Fitting a helical minibinder to a glyoxalase-family sheet

A protein surface that mixes oily and charged side chains poses a chemical problem: a binder must cover the oily ones while compensating any charges it strips of water. Our target, a catechol 2,3-dioxygenase-like lactoylglutathione lyase family enzyme from Actinomycetota, offers such a site, made of strands and flanking loops. All structures here are models, and whether a mutation helps, hurts or preserves binding is computed rather than measured.

The target: MQISNVLAGVAVSDLPRARRWYESLFGRGVDAEPMAGLVEWHTPGGVVQLVSDPERAGGSLVTLQVPDARQALTELAERDGPTVDLDDTTSDKVLFARVTDPDGNAITVVQVREGVRLSP

The 83-residue starting binder: NDSDDEEAQFVIRLATIASYYLNLMEKAKSEKKIKKLIKSLLSAVGIDSEELVEALYKIYKEVEPSKAYNAFIKAILDFARSN

In silico complex, binder last:
């Protein structure tokens, strides 16, 4: 199987509310709305989709690798998002934080430290 | 650098897997089910240790909920480095 892209679906119970929350997380508006009940952010690493699916809401798990986790979490708090503790002491390779959306979906934010290489 | 790649990948996977199992443990209401979930978490990262299951259960019971995630990852990583 040759895979050219990955789209990660996050199930939410209230798409307007979730859209506002994820706009605070990403610091920008959505990149696309391909259909009613589905919005997207397009990143170099793939697509994050919010899908209106109340039955699955809160059951999604996504890990976001970012270049600067401290800045991302600080800006999230400044945009009235949650205040989240960043772990920068447990690993000399990776910084990490767990961010929970309004439905209980777990968004893990990670930063690979300078000089550390993740190769396939 | 290859050693660095392997540990960094392990920590990222552990961060995701621990988040998954802590979500499940938040819904569990019994010690038995919570310990079963802890065993499943440890198995997913290649660890078979009843001692660590008991230590993580104690952390889960005693540590503030907002700190449990980091405490789990620290305890598991410390165990993996020592064993």
């Amino acid at each position: 199987m040759q895979i050219s892209n990955v789209l990660a679906g996050v199930a939410v119970s209230d798409l307007p509310r979730a859209r506002r929350w994820y706009e605070s997380l990403f610091g920008r508006g959505v990149d696309a709305e391909p259909m009613a009940g589905l919005v997207e952010w397009h990143t170099p690493g793939g697509v994050v989709q919010l899908v209106s699916d109340p039955e699955r809401a809160g059951g999604s798990l996504v890990t976001l690798q970012v270049p600067d986790a401290r800045q991302a979490l600080t800006e999230l708090a400044e945009r009235d998002g949650p205040t989240v503790d960043l772990d920068d002491t447990t690993s000399d390779k990776v910084l990490f934080a767990r961010v929970t959306d309004p439905d209980g979906n777990a968004i893990t934010v990670v930063q690979v430290r300078e000089g550390v290489r993740l190769s396939p | 650098n290859d050693s660095d790649d392997e540990e960094a990948q392990f920590v990222i996977r552990l961060a995701t897997i621990a988040s998954y199992y802590l979500n499940l443990m938040e819904k569990a209401k019994s010690e038995k089910k919570i310990k079963k979930l802890i065993k499943s978490l440890l198995s997913a990262v290649g660890i078979d240790s009843e001692e660590l299951v008991e230590a993580l259960y104690k952390i889960y019971k005693e540590v503030e909920p907002s700190k449990a995630y980091n405490a789990f990852i620290k305890a598991i990583l410390d165990f993996a480095r020592s064993n």

The binder's helix 1 lies across the target's V94, F96, L61 and R98. Helix 4 also meets F96 and reaches the loop holding D87 and T90, while the binder's acidic N-terminus sits near the target's K93 and C-terminal tail. Each round mutates the baseline, meaning the best design so far.

In the first round, V11→L is predicted to be neutral for binding. In helix 1, leucine keeps valine's contacts with the target's V94 and F96 but loses S91, and the binder's L77 leaves T90. Either aliphatic side chain seems to cover the patch adequately. The baseline keeps valine.

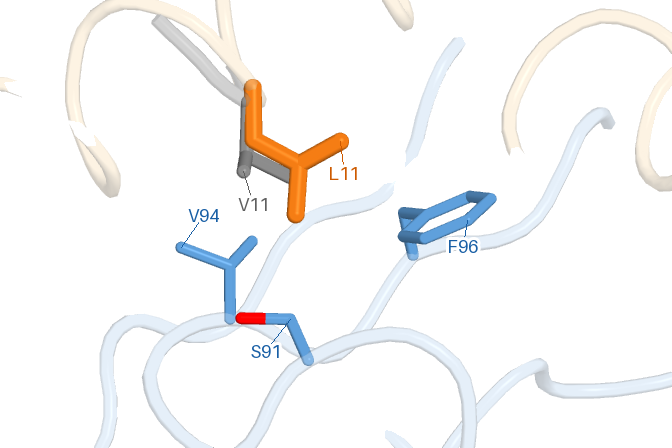
V11→L beside target S91, V94 and F96, with the old side chain gray, the new one orange and target residues blue. Here and below, any dashes link polar atoms that lie close in one sampled model; the text counts only contacts that most of the models share.

Next, the I12→L variant is modelled as neither stronger nor weaker. Leucine adds the target's V110 and V112 to isoleucine's partners, V94 and L118, and the binder's N70 gains a hydrogen bond to the D85 backbone. However, binder residues V11, A15 and S19 each give up some packing, which may cancel the gain. Isoleucine stays.

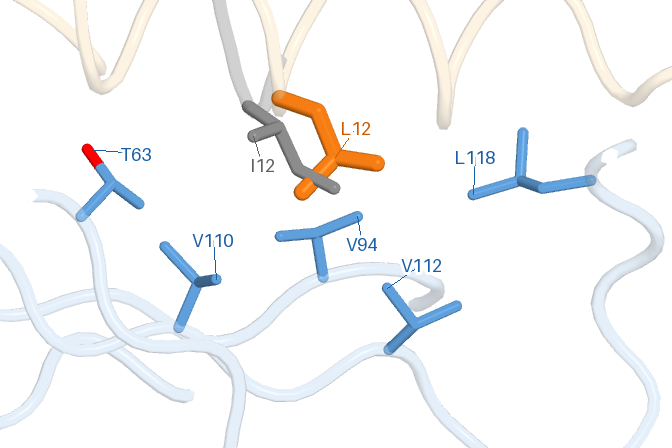
I12→L with target T63, V94, V110, V112 and L118.

Together, V11→S and A15→Q make the binder less sticky in the prediction. The original helix 1 residues both lie against the target's F96, with V11 also touching S91 and V94. The variant cannot be placed reliably. Polar groups probably suit this oily patch poorly, though neither mutation can be blamed alone, and both are dropped.

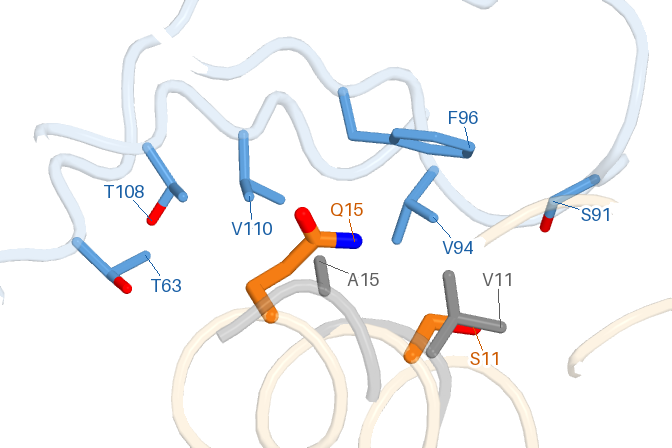
V11→S and A15→Q with target T63, S91, V94, F96, T108 and V110.

With A8→R and Y69→G, predicted affinity falls sharply, and the pair is set aside. A8 in helix 1 rests against the target's K93, and Y69 in helix 4 covers F96 and R98. No trustworthy complex emerges. Arginine could repel the lysine, while glycine removes an aromatic ring and may loosen its helix; either could account for the loss.

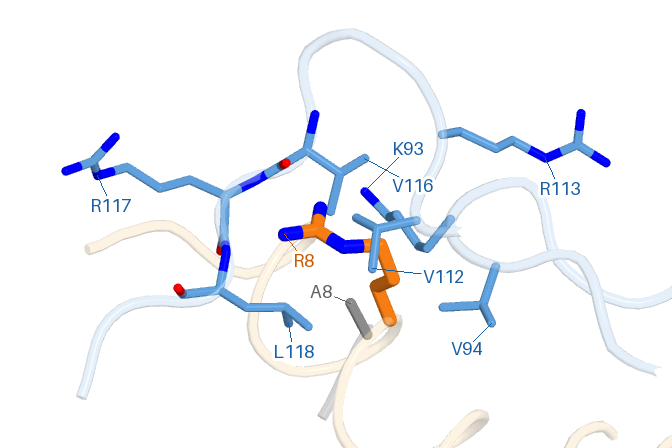
A8→R near target K93, V94, V112 and R117, with the variant laid onto the earlier design's pose.

The combination of A15→K and K67→L is computed to be strongly unfavorable. A15 sits against the target's F96, whereas K67 in helix 4 only grazes D85. The binding mode becomes uncertain. I suspect a long, charged lysine cannot fit where a methyl group did, but the two effects are not separated. Neither mutation is kept.

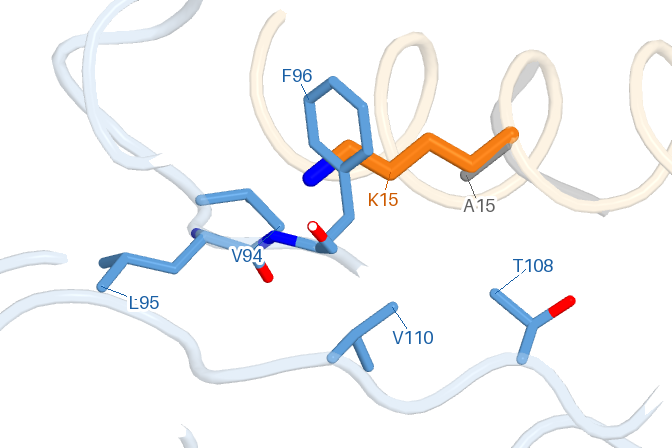
A15→K near target V94, F96, T108 and V110, with the variant laid onto the earlier design's pose.

The L77→Y variant is expected to bind about as well as the baseline. In helix 4, tyrosine touches the target's T90 just as leucine does, and the binder's E7 picks up a salt bridge to K93. The ring finds no new partner, which may be why it adds nothing. Leucine remains.

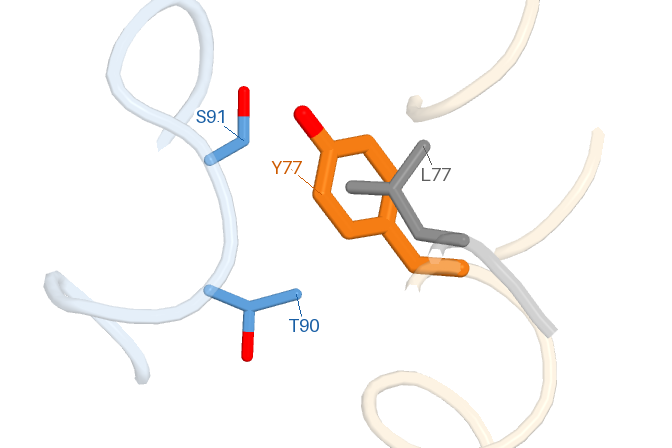
L77→Y with target T90 and S91.

Pairing Q9→F with S19→D leaves the binder far less sticky in the model, so the baseline stands. Both sit in helix 1, where Q9 brushes the target's L118 and S119, and S19 hydrogen-bonds to R98. Aspartate looks like a natural partner for arginine, yet the variant has no dependable placement. Burying a carboxylate may cost too much, although the phenylalanine could also be responsible.

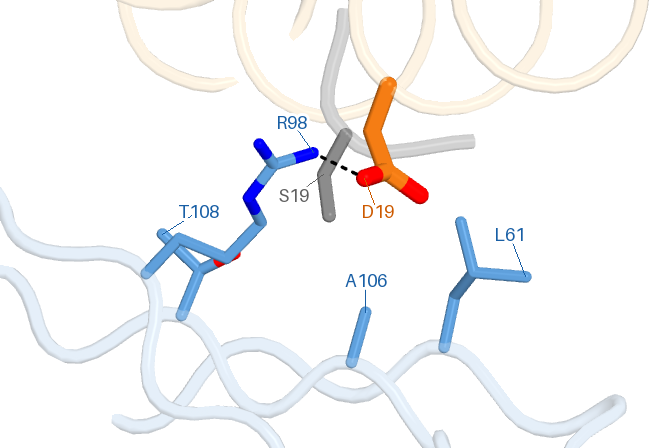
S19→D with target L61, R98, A106 and T108.

With S19→A alone, predicted affinity increases greatly. Alanine gives up serine's hydrogen bonding to the target's R98 and simply nestles against it, while the binder's L77 loses touch with T90. Those contacts alone do not explain the gain. Alanine favors helices more than serine or aspartate does and has no polar side chain to dehydrate, which may matter more than the lost bonding. This becomes the baseline.

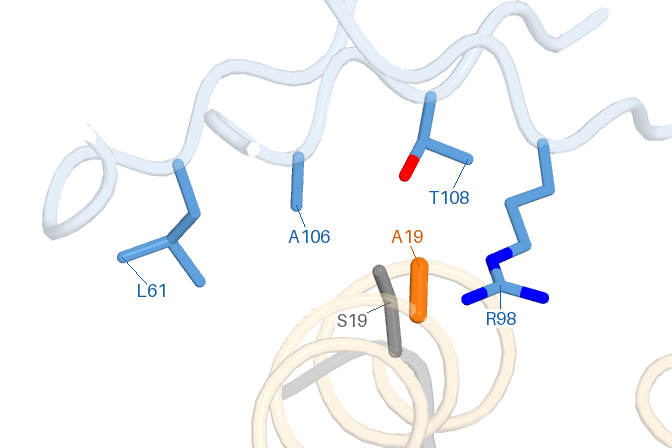
S19→A with target L61, R98, A106 and T108.

E26→W is predicted to be very unfavorable for binding. Farther along helix 1, the glutamate forms a salt bridge with the target's R98, which tryptophan merely skims. Glancing contact from a large ring is apparently no substitute for charge pairing, and E26 is retained.

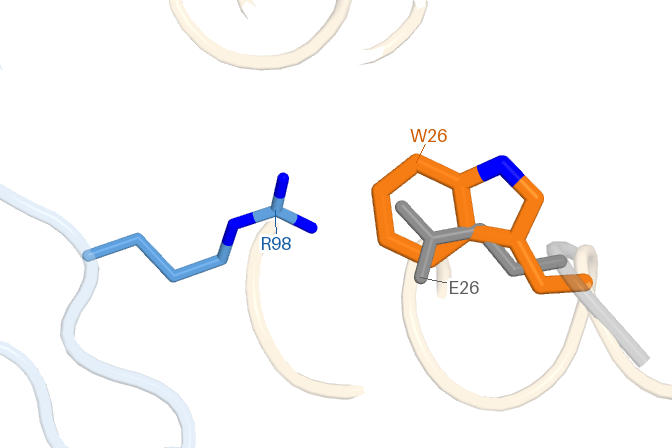
E26→W with target R98.

The variant carrying N23→S and E26→L is modelled as a much weaker binder. In the baseline, N23 hydrogen-bonds to the target's R98, T100 and G104 backbone, alongside the E26 salt bridge. Neither replacement stays engaged with the target. Serine is probably too short and leucine has no charge, but since replacing E26 alone is already costly, the share due to N23 is unknown. Both are discarded.

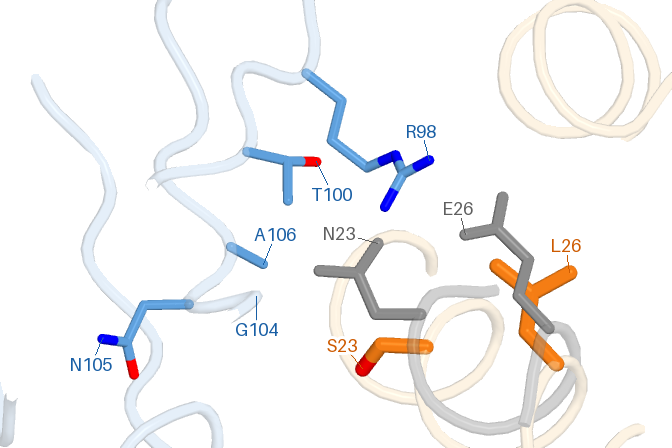
N23→S and E26→L with target R98, T100, G104, N105 and A106.

D5→E with Q9→L leaves the binder no more or less sticky by prediction. In the N-terminal loop, D5 touches the target's R117 and hydrogen-bonds to its backbone; glutamate shifts to L118 and bonds with S119. L9 also settles against L118, and the binder's E7 replaces A8 against K93. This looks like an even trade, and the baseline is unchanged.

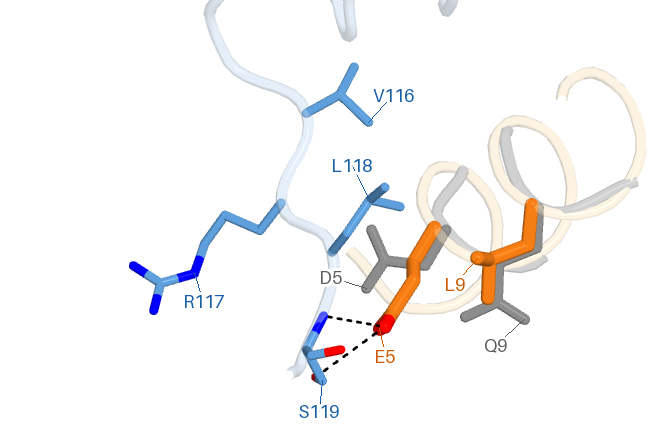
D5→E and Q9→L with target V116, R117, L118 and S119.

As a result of A8→E, computed affinity decreases. Alanine lies against the target's K93, but glutamate forms no salt bridge there and instead meets V94 and V112. A charge against those oily side chains is a likely penalty. With arginine also faring poorly, albeit in a double mutant, this position seems to prefer something small and uncharged. Alanine stays.

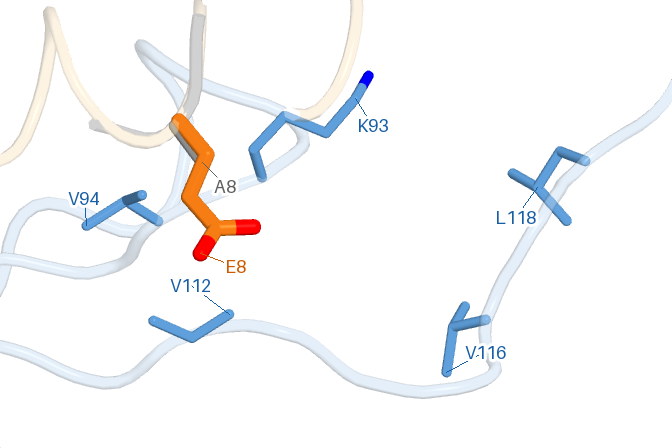
A8→E with target K93, V94, V112, V116 and L118.

Q9→R together with K58→E is predicted to be favorable. Where glutamine only brushes the target's tail, arginine lays its stem along L118 and hydrogen-bonds to the S119 backbone. The binder's A8 also gains contact with L118, and Y69 with A97. Position 58, in helix 3, has no lasting target contact before or after, so arginine is the likelier contributor, though it is not tested alone. Both enter the baseline.

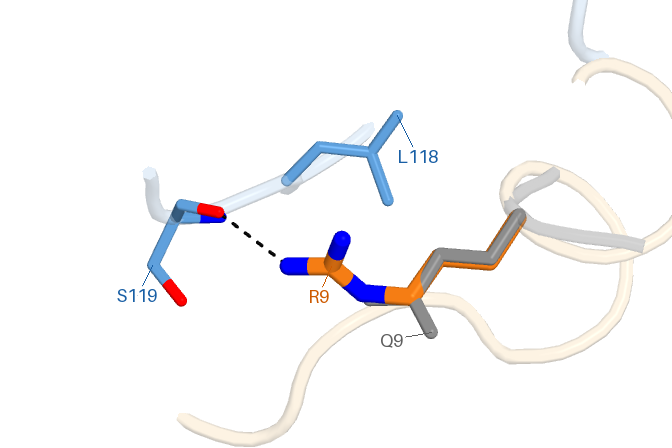
Q9→R with target L118 and S119.

The D2→P variant is expected to be the weaker binder. Aspartate lightly touches the target's R117, and proline loses even that. The binder's N-terminal loop also rearranges: D4 abandons L118 and S119 for a salt bridge with K93, while D5 bonds to S119. Proline's rigidity or the lost charge may disturb the fit to the tail, and D2 is kept.

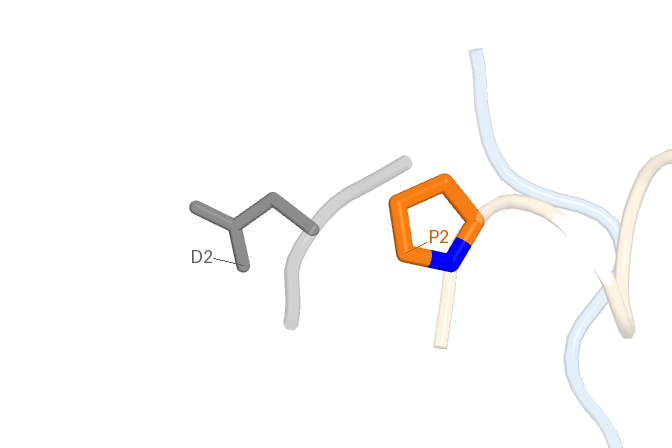
D2→P, with the old binder laid onto the new pose and no target residue close enough to draw.

In the model, I12→N renders the binder far less sticky. Isoleucine rests against the target's V94, whereas asparagine touches L118 instead. The binder's A8 loses L118, although A19 regains contact with R98. Since leucine was tolerated here, the position appears to need hydrophobic bulk more than one exact shape. The baseline keeps isoleucine.

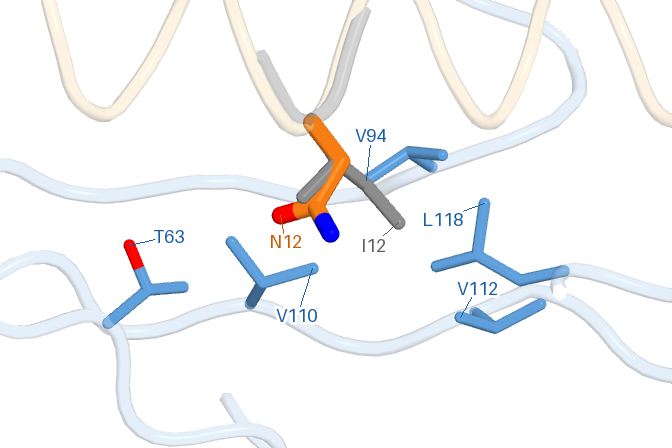
I12→N with target T63, V94, V110, V112 and L118.

With N70→S, predicted affinity increases. In helix 4, asparagine only leans on the target's D87, while serine hydrogen-bonds to it, and the binder's A19 again meets R98. The shorter side chain probably places a donor at a better distance from the carboxylate. Serine joins the baseline.

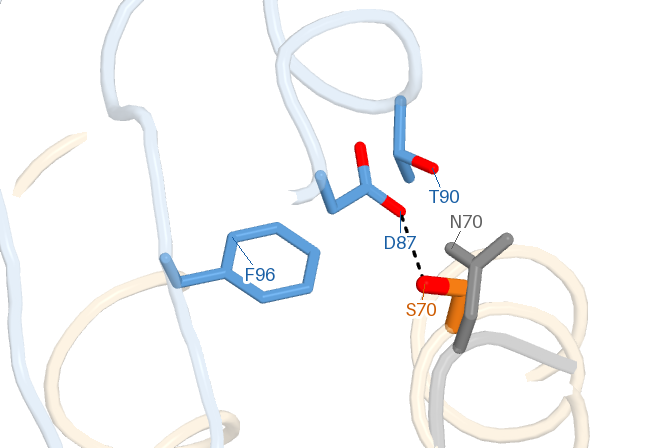
N70→S with target D87, T90 and F96.

Y20→V is computed to be unfavorable for binding. Both side chains touch the target's L61 from helix 1, but with valine the binder's T16 loses its own contact there. The smaller, branched residue presumably covers L61 less fully and suits a helix less well. Tyrosine is retained.

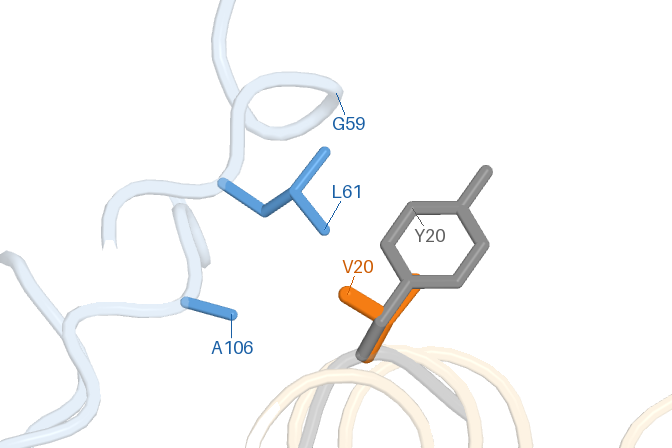
Y20→V with target G59, L61 and A106.

The best design overall carries Q9→R, S19→A, K58→E and N70→S. It is predicted to bind far better than the starting design, with a confidently modelled interface.

Its sequence: NDSDDEEARFVIRLATIAAYYLNLMEKAKSEKKIKKLIKSLLSAVGIDSEELVEALYEIYKEVEPSKAYSAFIKAILDFARSN

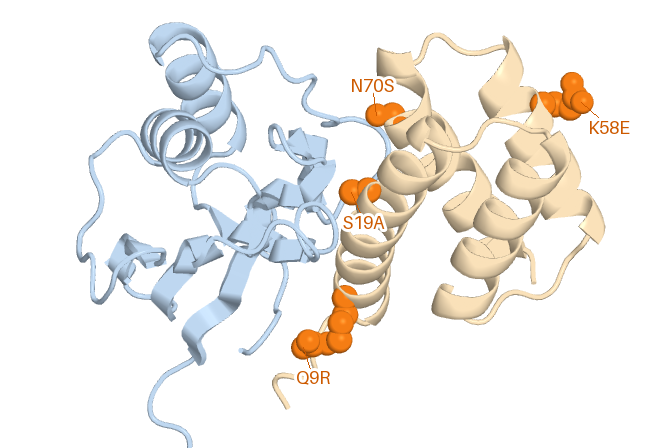
The final complex, with the target pale blue, the binder pale orange and side chains that differ from the start as orange spheres.

The predictions favor a binder that covers the target's V94 and F96 with nonpolar side chains: valine or leucine at 11 and isoleucine or leucine at 12. A15, Y69 and I73 complete the cover, though none is tested alone. Alanine is preferred at 8, and tyrosine over valine at 20, against L61. The target's R98 is best met by alanine at 19 and glutamate at 26, with N23 hydrogen-bonding alongside. Along the loops, the models favor serine at 70 for the target's D87, aspartate over proline at 2, and probably arginine at 9 for L118 and S119. They argue against putting polar or charged groups on the oily patch, giving up the R98 salt bridge, and assuming that every hydrogen bond is worth keeping.